This site on fungal gluconokinase mixes greasy methionine and phenylalanine side chains with charged and polar groups. A nanobody must cover the former without stranding the latter away from water or hydrogen-bond partners.

Target: MAVKPVLIVVMGVSGTGKSTLGKALANSYGFPFIDGDDLHPKSNVEKMSAGFPLTDTDREPWLELIRTTVEHKCVELEHHQRGQEGPTTSETNGPGNDERRRVGVVVGCSALKKYYRDILRGKRKEVASDEAVLPEHLEPPHSDLLPTFFVFIKGQKQVLFDRMQNRKGHFMKASMLESQLNTLEDPEGEDGVVVVNLEDSTEQQVAMARERLEDVGI

Starting nanobody: QVQLVESGGGSVQAGGSLRLSCAASGVTSGIIAMGWFRQAPGKQREFVAAILILSGITYYADSVKGRFTITRDNAKNTMYLQMDSLKPEDTAVYYCNAEMALSDDKSVEYWGQGTQVTVSS

The two are predicted to dock like this:
């Protein structure tokens, strides 16, 4: 019985420390960390550079690329971990226990809508799919092969806004925060979502994330 | 692409009032904030006032609080700056500014051409 690899997505609005927590959590599991923003297709980067907002249609190939990149990375990690040479494969001293070598990847991604989270989970778009056009050679994501969990960095709305209202020029951070909070579809209650508190230290957030991820099957 | 067109600038005596307007056109659905900045001769451009589009929350520089009021007409994508109790120190070129969200985490700013406000004593 083989333990499946895992994808852990650290999510939330900007300014909540997704990369900081994501790297620390990855280190604690011995997993690599990937910043999802580094995986935007060139067409998205060019569109933003020209001053045009991304649409959900623009985000779909990006989110799928994050998912498939992690799937491929986990296959690589599992292959290296097995070791295949005779004497080195005997290093495992626990007969019948395969769980101690679980592989995974931590990704930082805002993941503000449930639709985005479902793509990262490996689900297909549930709208009029007869118009979905993917290259025939691109393998579709498979949700059953890579269990996916979200760590939501939650902060109180009033605290975030209060810190921004009384400083020169800080309205730009308040406007982006407002836009993100308006976009955010609350992930609490979805399967595989755990919460950590914005105001806790990174060390406390890692400890809480690990505890709560154990409760939901990691 | 967003275009911002200011109007309403001019000359007024100290203690007087002016109302500036800024009309936004083009792809305006992604605008998340609008505001005013000003630049006096020999000085750096400074923040004056801003309004958040979704909530209507407003921000003001300390030097204009209680004298200036920023408002927005949602139907026309037009922002206004009512300037009362004007002082010679308010003399500057006033620039309209808009912030456009490009992604969940990224934005860009657009600027108008500026309109002159002159307050004589």
């Amino acid at each position: 019985m083989a333990v499946k690899p895992v994808l852990i997505v650290v999510m939330g609005v900007s300014g909540t420390g997704k990369s900081t927590l994501g790297k620390a959590l990855a280190n604690s599991y011995g997993f690599p960390f990937i910043d999802g923003d580094d995986l935007h297709p060139k067409s998205n980067v060019e569109k933003m550079s020209a001053g045009f907002p991304l649409t959900d249609t623009d985000r779909e190939p990006w989110l799928e690329l994050i998912r498939t990149t992690v799937e491929h990375k986990c296959v690589e990690l599992e292959h290296h971990q097995r070791g295949q040479e005779g004497p080195t494969t005997s290093e495992t001293n626990g007969p019948g226990n395969d769980e101690r070598r679980r592989v995974g990847v931590v990704v930082g991604c805002s993941a503000l809508k449930k639709y985005y989270r479902d793509i990262l989970r490996g689900k297909r778009k549930e709208v009029a799919s007869d118009e979905a056009v993917l290259p025939e050679h691109l393998e579709p994501p498979h949700s059953d092969l890579l269990p996916t969990f979200f760590v939501f960095i939650k902060g109180q709305k009033q605290v975030l806004f209060d810190r921004m209202q009384n400083r020169k020029g800080h309205f730009m951070k308040a406007s982006m925060l407002e836009s993100q909070l308006n976009t955010l579809e609350d992930p609490e209650g979805e399967d595989g979502v755990v919460v950590v508190n914005l105001e806790d230290s990174t060390e406390q957030q890692v400890a809480m994330a690990r505890e709560r991820l154990e409760d939901v099957g990691i | 692409q967003v275009q911002l067109v200011e109007s309403g600038g001019g000359s007024v005596q100290a203690g007087g009032s002016l109302r500036l307007s800024c009309a936004a056109s083009g792809v305006t659905s992604g605008i998340i904030a609008m505001g005013w900045f000003r630049q006096a001769p020999g000085k750096q451009r400074e923040f004056v006032a801003a309004i958040l589009i979704l909530s209507g929350i407003t921000y003001y520089a300390d030097s204009v609080k209680g004298r200036f009021t920023i408002t927005r007409d949602n139907a026309k994508n037009t922002m206004y700056l009512q300037m009362d109790s004007l002082k010679p120190e308010d003399t500057a070129v006033y620039y309209c500014n808009a912030e456009m969200a490009l992604s969940d985490d990224k934005s860009v700013e657009y600027w108008g051409q500026g309109t002159q406000v002159t307050v004589s004593s």

All structures and binding outcomes here are computed predictions, not measurements. Numbering is sequential along each chain, not an antibody scheme. Swaps always name binder residues, and the partners they touch belong to the target. Each mutant is compared with the baseline, the best design so far, and its swaps are discarded unless stated otherwise.

## Mutant 1

Glu99Leu, Asp104Glu and Val108Met alter the CDR3 loop. Glu99 touches target Met172 and Ser175, Asp104 salt-bridges Arg59, and Val108 lacks a steady partner. The mutant ranks higher and becomes the baseline. Leu99 keeps only Met172, Glu104 retains the bridge and adds Ser110, and Met108 reaches Gly51. The extra packing may explain the gain.

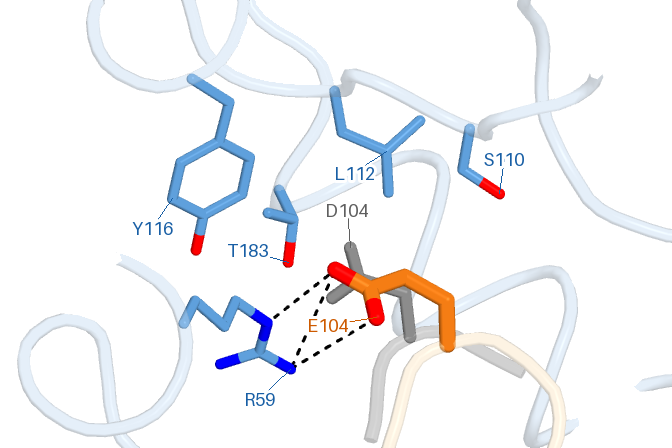
Asp104Glu (old side chain gray, new orange) is shown with target Arg59, Ser110 and Leu112 (blue). Each close-up shows one of several predicted models, with close polar atoms joined by dashes; a bond that most other predictions lack is treated as absent in the text.

## Mutant 2

Ser29Arg and Ala33Gly change CDR1, where Ser29 grazes target Pro53 and Ala33 rests on Phe171. The pair is predicted to be neutral. Arg29 stays peripheral and Gly33 leaves Phe171, suggesting that this methyl contact is dispensable or compensated.

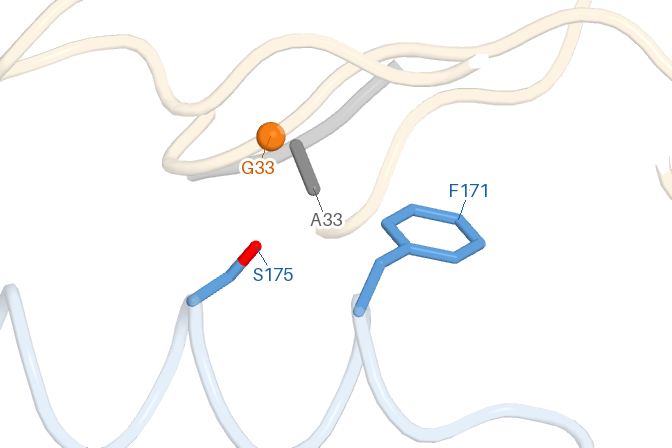
Ala33Gly is shown with target Phe171 and Ser175.

## Mutant 3

Leu54Phe replaces a CDR2 contact with target Glu178 and Asn182, while Asp105Glu lengthens a CDR3 acid that hydrogen-bonds Ser14 near Asp37. The predicted effect is negative. Phe54 trades Asn182 for Ser179. Glu105 salt-bridges Lys18 but presses against Asp37, where repulsion may outweigh the gain.

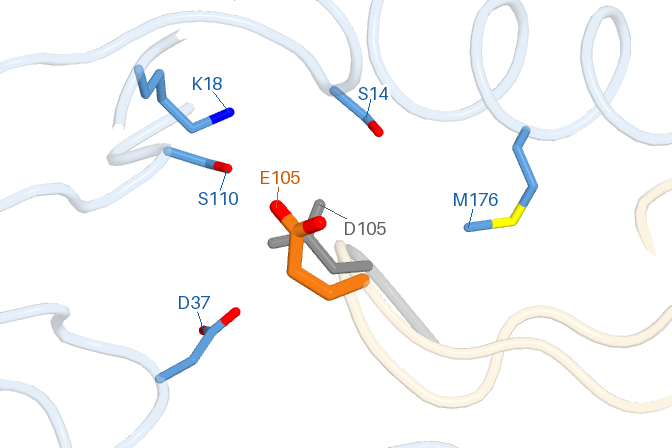
Asp105Glu appears with target Ser14, Lys18 and Asp37.

## Mutant 4

Leu52Asn changes a CDR2 residue lying against target Ala174, Ser175 and Glu178; Leu102Phe changes a CDR3 residue against target Met48, Gly51 and Phe52. This mutant ranks far lower. Phe102 keeps those partners, but Asn52 hardly engages, so lost nonpolar packing in CDR2 is a plausible cause.

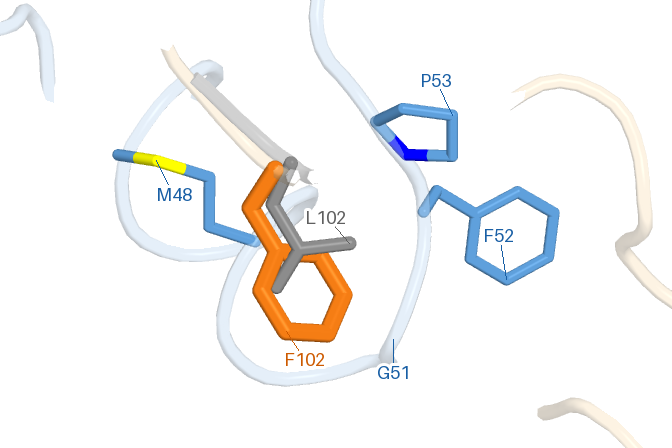
Leu102Phe is shown with target Met48, Gly51 and Phe52.

## Mutant 5

Ile32His and Ser55Arg replace a CDR1 contact with target Ser175 and Met176 and a CDR2 hydrogen bond to Glu178. By the model, binding is much less likely. His32 shifts to Ser179, and Arg55 forms no salt bridge with Glu178, hydrogen-bonding only through its backbone. Both may be too bulky to preserve the original contacts.

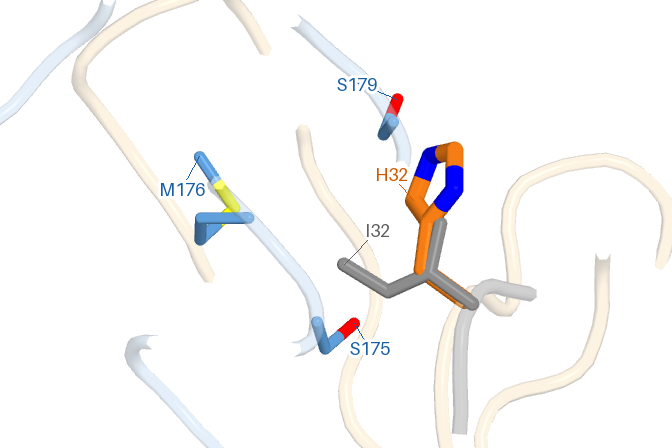
Ile32His appears with target Ser175, Met176 and Ser179.

## Mutant 6

Leu52Phe and Leu99Pro replace leucines that touch target Ala174, Ser175 and Glu178, and Met172, respectively. The pair is predicted to be beneficial and is carried forward. Binder Phe52 reaches Phe161 and Phe171, while Pro99 adds Phe171 and Ser175. Both rings probably fit this hydrophobic patch more fully.

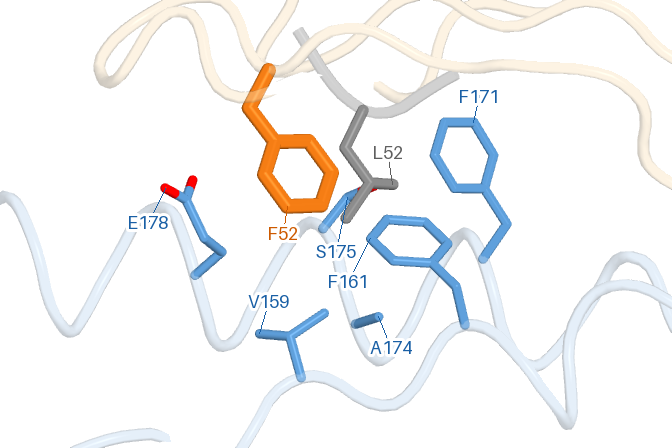
Leu52Phe is shown with target Phe161, Phe171, Ser175 and Glu178.

## Mutant 7

Leu102Ile and Ser103Pro change CDR3 neighbors. Leu102 nestles beside target Met48 and shares a backbone hydrogen bond with target Leu54, which Ser103 only brushes. The predicted effect is strongly negative, and no reliable pose emerges. Branching near the backbone and proline's rigidity could each distort the loop.

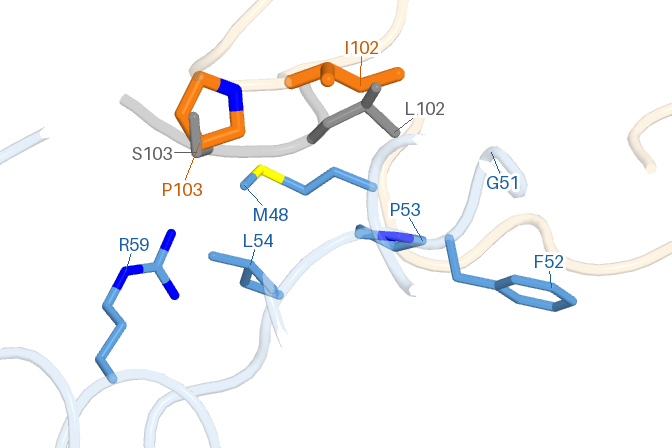
Leu102Ile and Ser103Pro are laid onto the baseline pose beside target Met48, Leu54 and Arg59.

## Mutant 8

Ile32Thr, Ser107Gly and Tyr110Met come together. Ile32 covers target Ser175, Met176 and Ser179; in CDR3, Ser107 meets Met172 and Met176, and Tyr110 skims Gly51. The mutant ranks much lower. Thr32 hydrogen-bonds Ser175 but leaves Ser179, Gly107 scarcely reaches the methionines, and Met110 has no steady partner. Thinner packing is the likely cost.

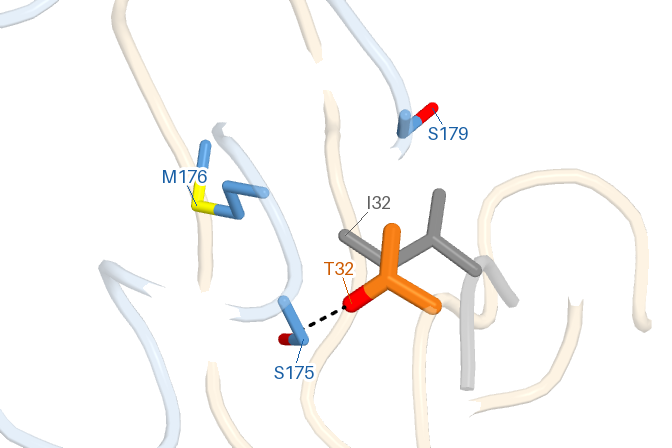
Ile32Thr appears with target Ser175, Met176 and Ser179.

## Mutant 9

Phe52Arg removes the ring against target Phe161 and Phe171, and Leu54Asn changes the contact with Asn182. Together they are predicted to be strongly deleterious. Arg52 salt-bridges Glu178, which Asn54 also touches, but loses both phenylalanines. Charge pairing apparently cannot replace that aromatic packing.

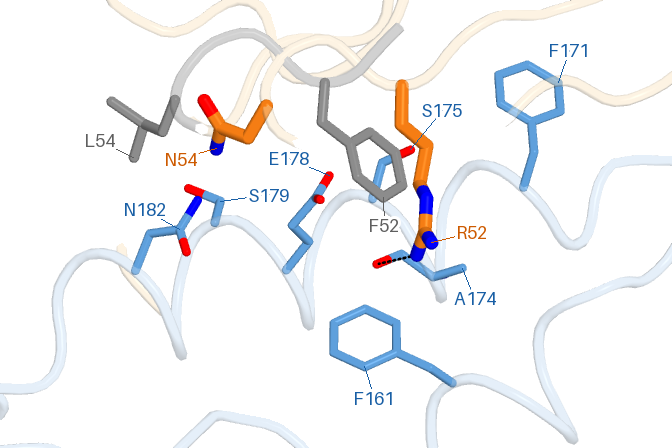
Phe52Arg and Leu54Asn are shown with target Phe161, Phe171, Glu178 and Asn182.

## Mutant 10

Phe52Tyr adds a hydroxyl to the ring facing target Phe161 and Phe171, while Leu102Arg replaces the leucine beside Met48. Modelled binding becomes far less likely. There is no dependable pose to inspect, though either swap might force a polar group into greasy surroundings.

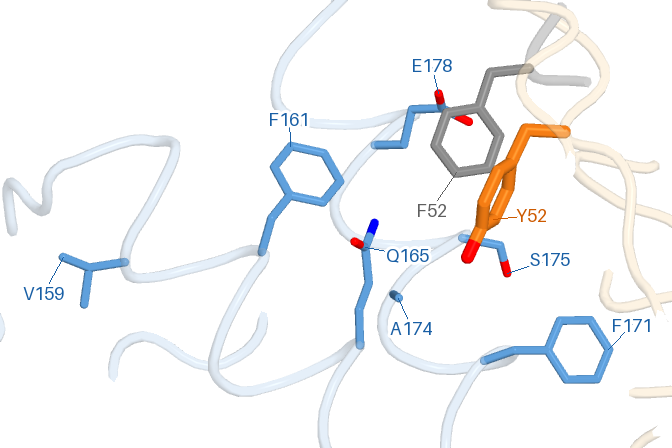
Phe52Tyr appears with target Phe161, Gln165 and Phe171.

## Mutant 11

Ser55Tyr, Tyr59Ile and Lys106Phe replace residues touching target Glu178, Phe161 and Met48, respectively. The predicted effect is sharply negative. In CDR2, Tyr55 hydrogen-bonds Asn182 instead of Glu178, and Ile59 disengages. These changes may outweigh the packing that Phe106, in CDR3, adds against Asp37.

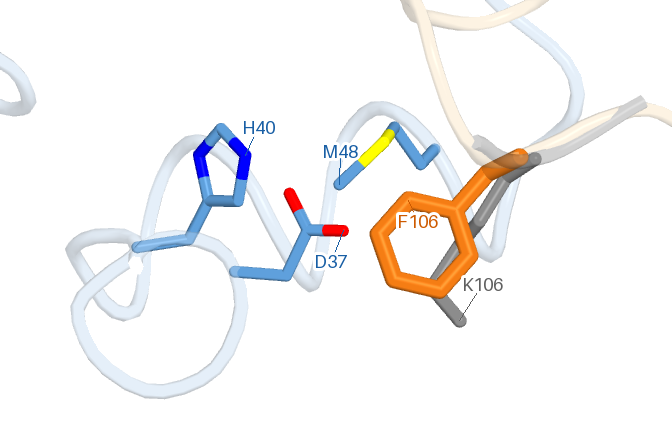
Lys106Phe is shown with target Asp37, His40 and Met48.

## Mutant 12

Gly35Leu enlarges a CDR1 residue just within reach of target Phe171, and Ser107Thr enlarges one against Met172 and Met176. The result ranks far lower. Thr107 keeps both methionines. Leu35 gains Phe171 as binder Ala33, Ala50 and Pro99 lose it, suggesting that leucine crowds the ring out of its seat.

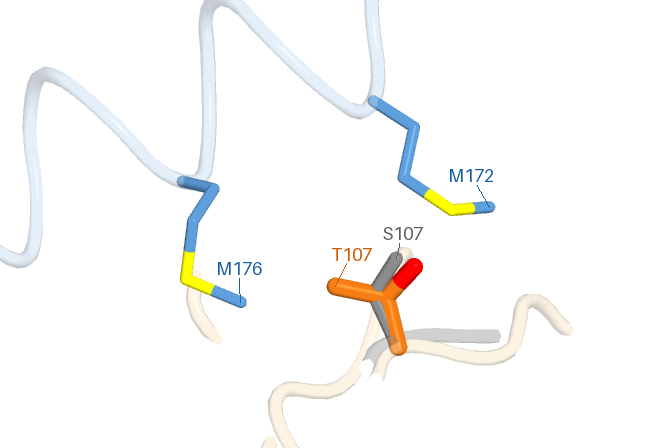
Ser107Thr appears with target Met172 and Met176.

## Mutant 13

The swaps are Gly30Phe, Tyr59Met and Ser103Asn. Gly30, in CDR1, grazes target Pro53, Tyr59 leans on Phe161, and Ser103 makes only glancing contacts. They are predicted to be deleterious. Phe30 settles against Pro53 and Asn103 hydrogen-bonds His40, but Met59 gives up Phe161, which perhaps matters more.

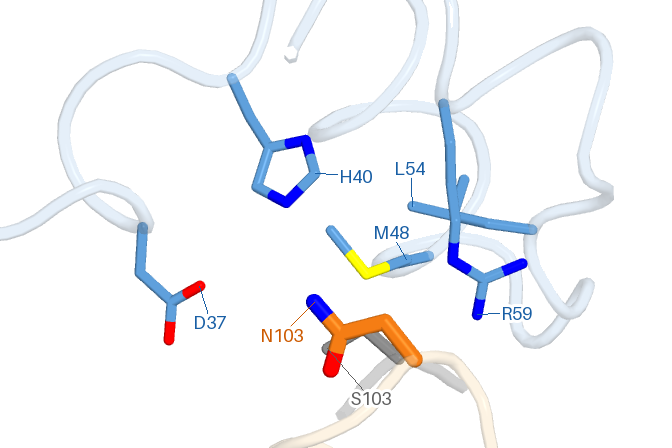
Ser103Asn is shown with target His40, Met48 and Leu54.

## Mutant 14

Glu104Ser and Glu109Trp remove CDR3 acids, the first salt-bridged to target Arg59 and the second resting on Met172. By the model, this mutant is much less likely to bind, and its pose is uncertain. Serine cannot supply the salt bridge, but tryptophan's bulk could also contribute.

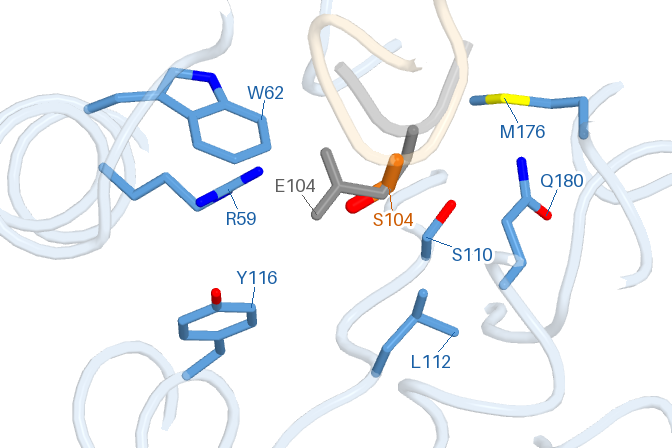
Glu104Ser appears with target Arg59, Ser110 and Gln180.

## Mutant 15

Ala50Gly trims a CDR2 contact with target Phe171, and Lys106His replaces a residue lying on Met48. The predicted effect is positive, and both swaps join the baseline. Gly50 only brushes Phe171, which binder Phe47 now engages. His106 keeps Met48 and hydrogen-bonds Asp37, plausibly suiting that acid better than phenylalanine does.

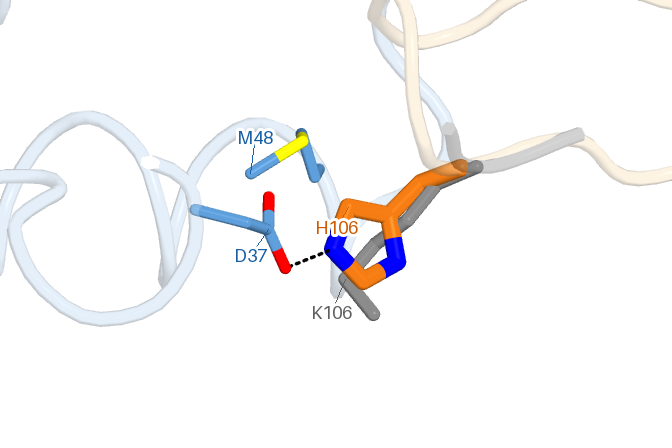
Lys106His is shown with target Asp37 and Met48.

## Mutant 16

Phe52Leu and Met108Val restore starting residues at positions touching target Phe161 and Gly51, respectively. The mutant ranks far lower. Leu52 touches Phe171 but misses Phe161, and Val108 has no stable contact. Reach seems to matter at one or both positions.

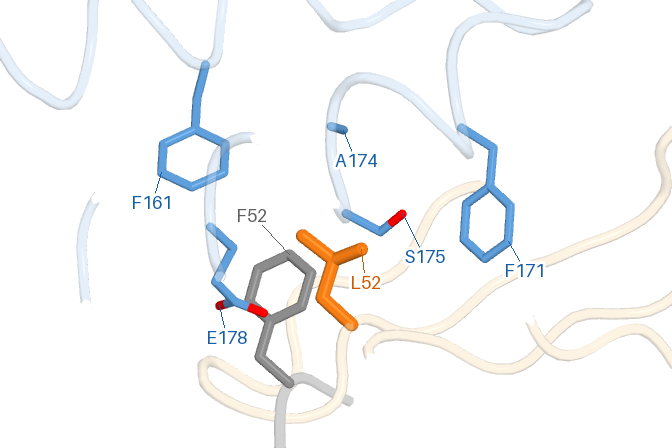
Phe52Leu appears with target Phe161, Phe171 and Glu178.

## Mutant 17

Glu104Pro replaces the partner of target Arg59, while Ser107Arg replaces the serine against Met172 and Met176. The combination is predicted to be highly deleterious. Pro104 retains a backbone hydrogen bond to Gln180 but loses the salt bridge, and Arg107 leaves Met172. This again suggests that the acid matters, without isolating it.

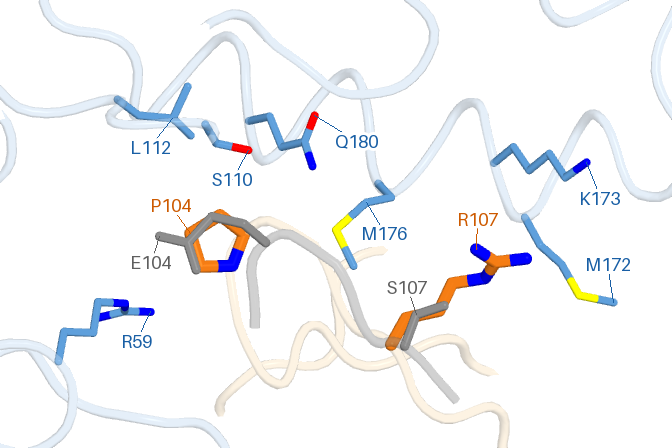
Glu104Pro and Ser107Arg are shown with target Arg59, Met172, Met176 and Gln180.

## Mutant 18

Met34Val in CDR1 accompanies Pro99Tyr and Met100Phe. Met34 skims target Phe171, Pro99 sits against Phe171, Met172 and Ser175, and Met100 brushes Gly51 and Pro53. Binding is less likely, by the model. Val34 stays marginal and Phe100 engages Pro53, but binder Tyr99, Ala33 and Phe37 all lack the earlier Phe171 contact. Tyrosine's bulk may disrupt that ring's seat.

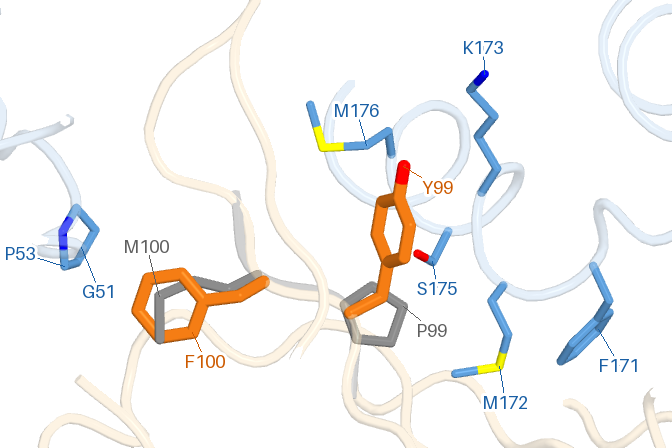
Pro99Tyr and Met100Phe appear with target Pro53, Phe171 and Met172.

## The final design

Mutant 15 is the overall best and ranks far above the start in predicted binding. It carries Ala50Gly, Leu52Phe, Glu99Pro, Asp104Glu, Lys106His and Val108Met.

Final sequence: QVQLVESGGGSVQAGGSLRLSCAASGVTSGIIAMGWFRQAPGKQREFVAGIFILSGITYYADSVKGRFTITRDNAKNTMYLQMDSLKPEDTAVYYCNAPMALSEDHSMEYWGQGTQVTVSS

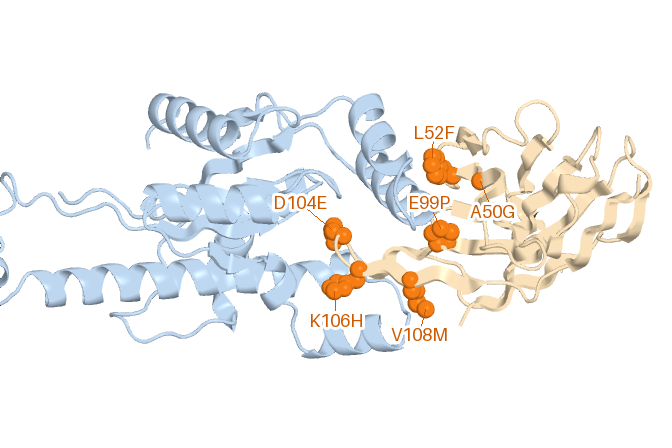
The final complex shows the target in pale blue, the binder in pale orange and changed side chains as orange spheres.

Because swaps always come in groups, individual preferences remain inferences. The predictions favor a roomy hydrophobic seat for target Phe171, built from binder framework Phe37 and Phe47, compact Pro99, and small residues at 35 and 50. Nearby, they favor binder Phe52 reaching target Phe161, nonpolar Ile32 against Met176, Ser55 hydrogen-bonding Glu178, and a retained Tyr59.

Along CDR3, they favor Leu102 against target Met48, an acid at 104 for Arg59, histidine at 106 for Asp37, serine at 107 against Met172 and Met176, and methionine at 108 reaching Gly51. They disfavor crowding target Phe171, placing polar side chains at binder 32 or 52, replacing Leu102, and trading established packing for a new salt bridge.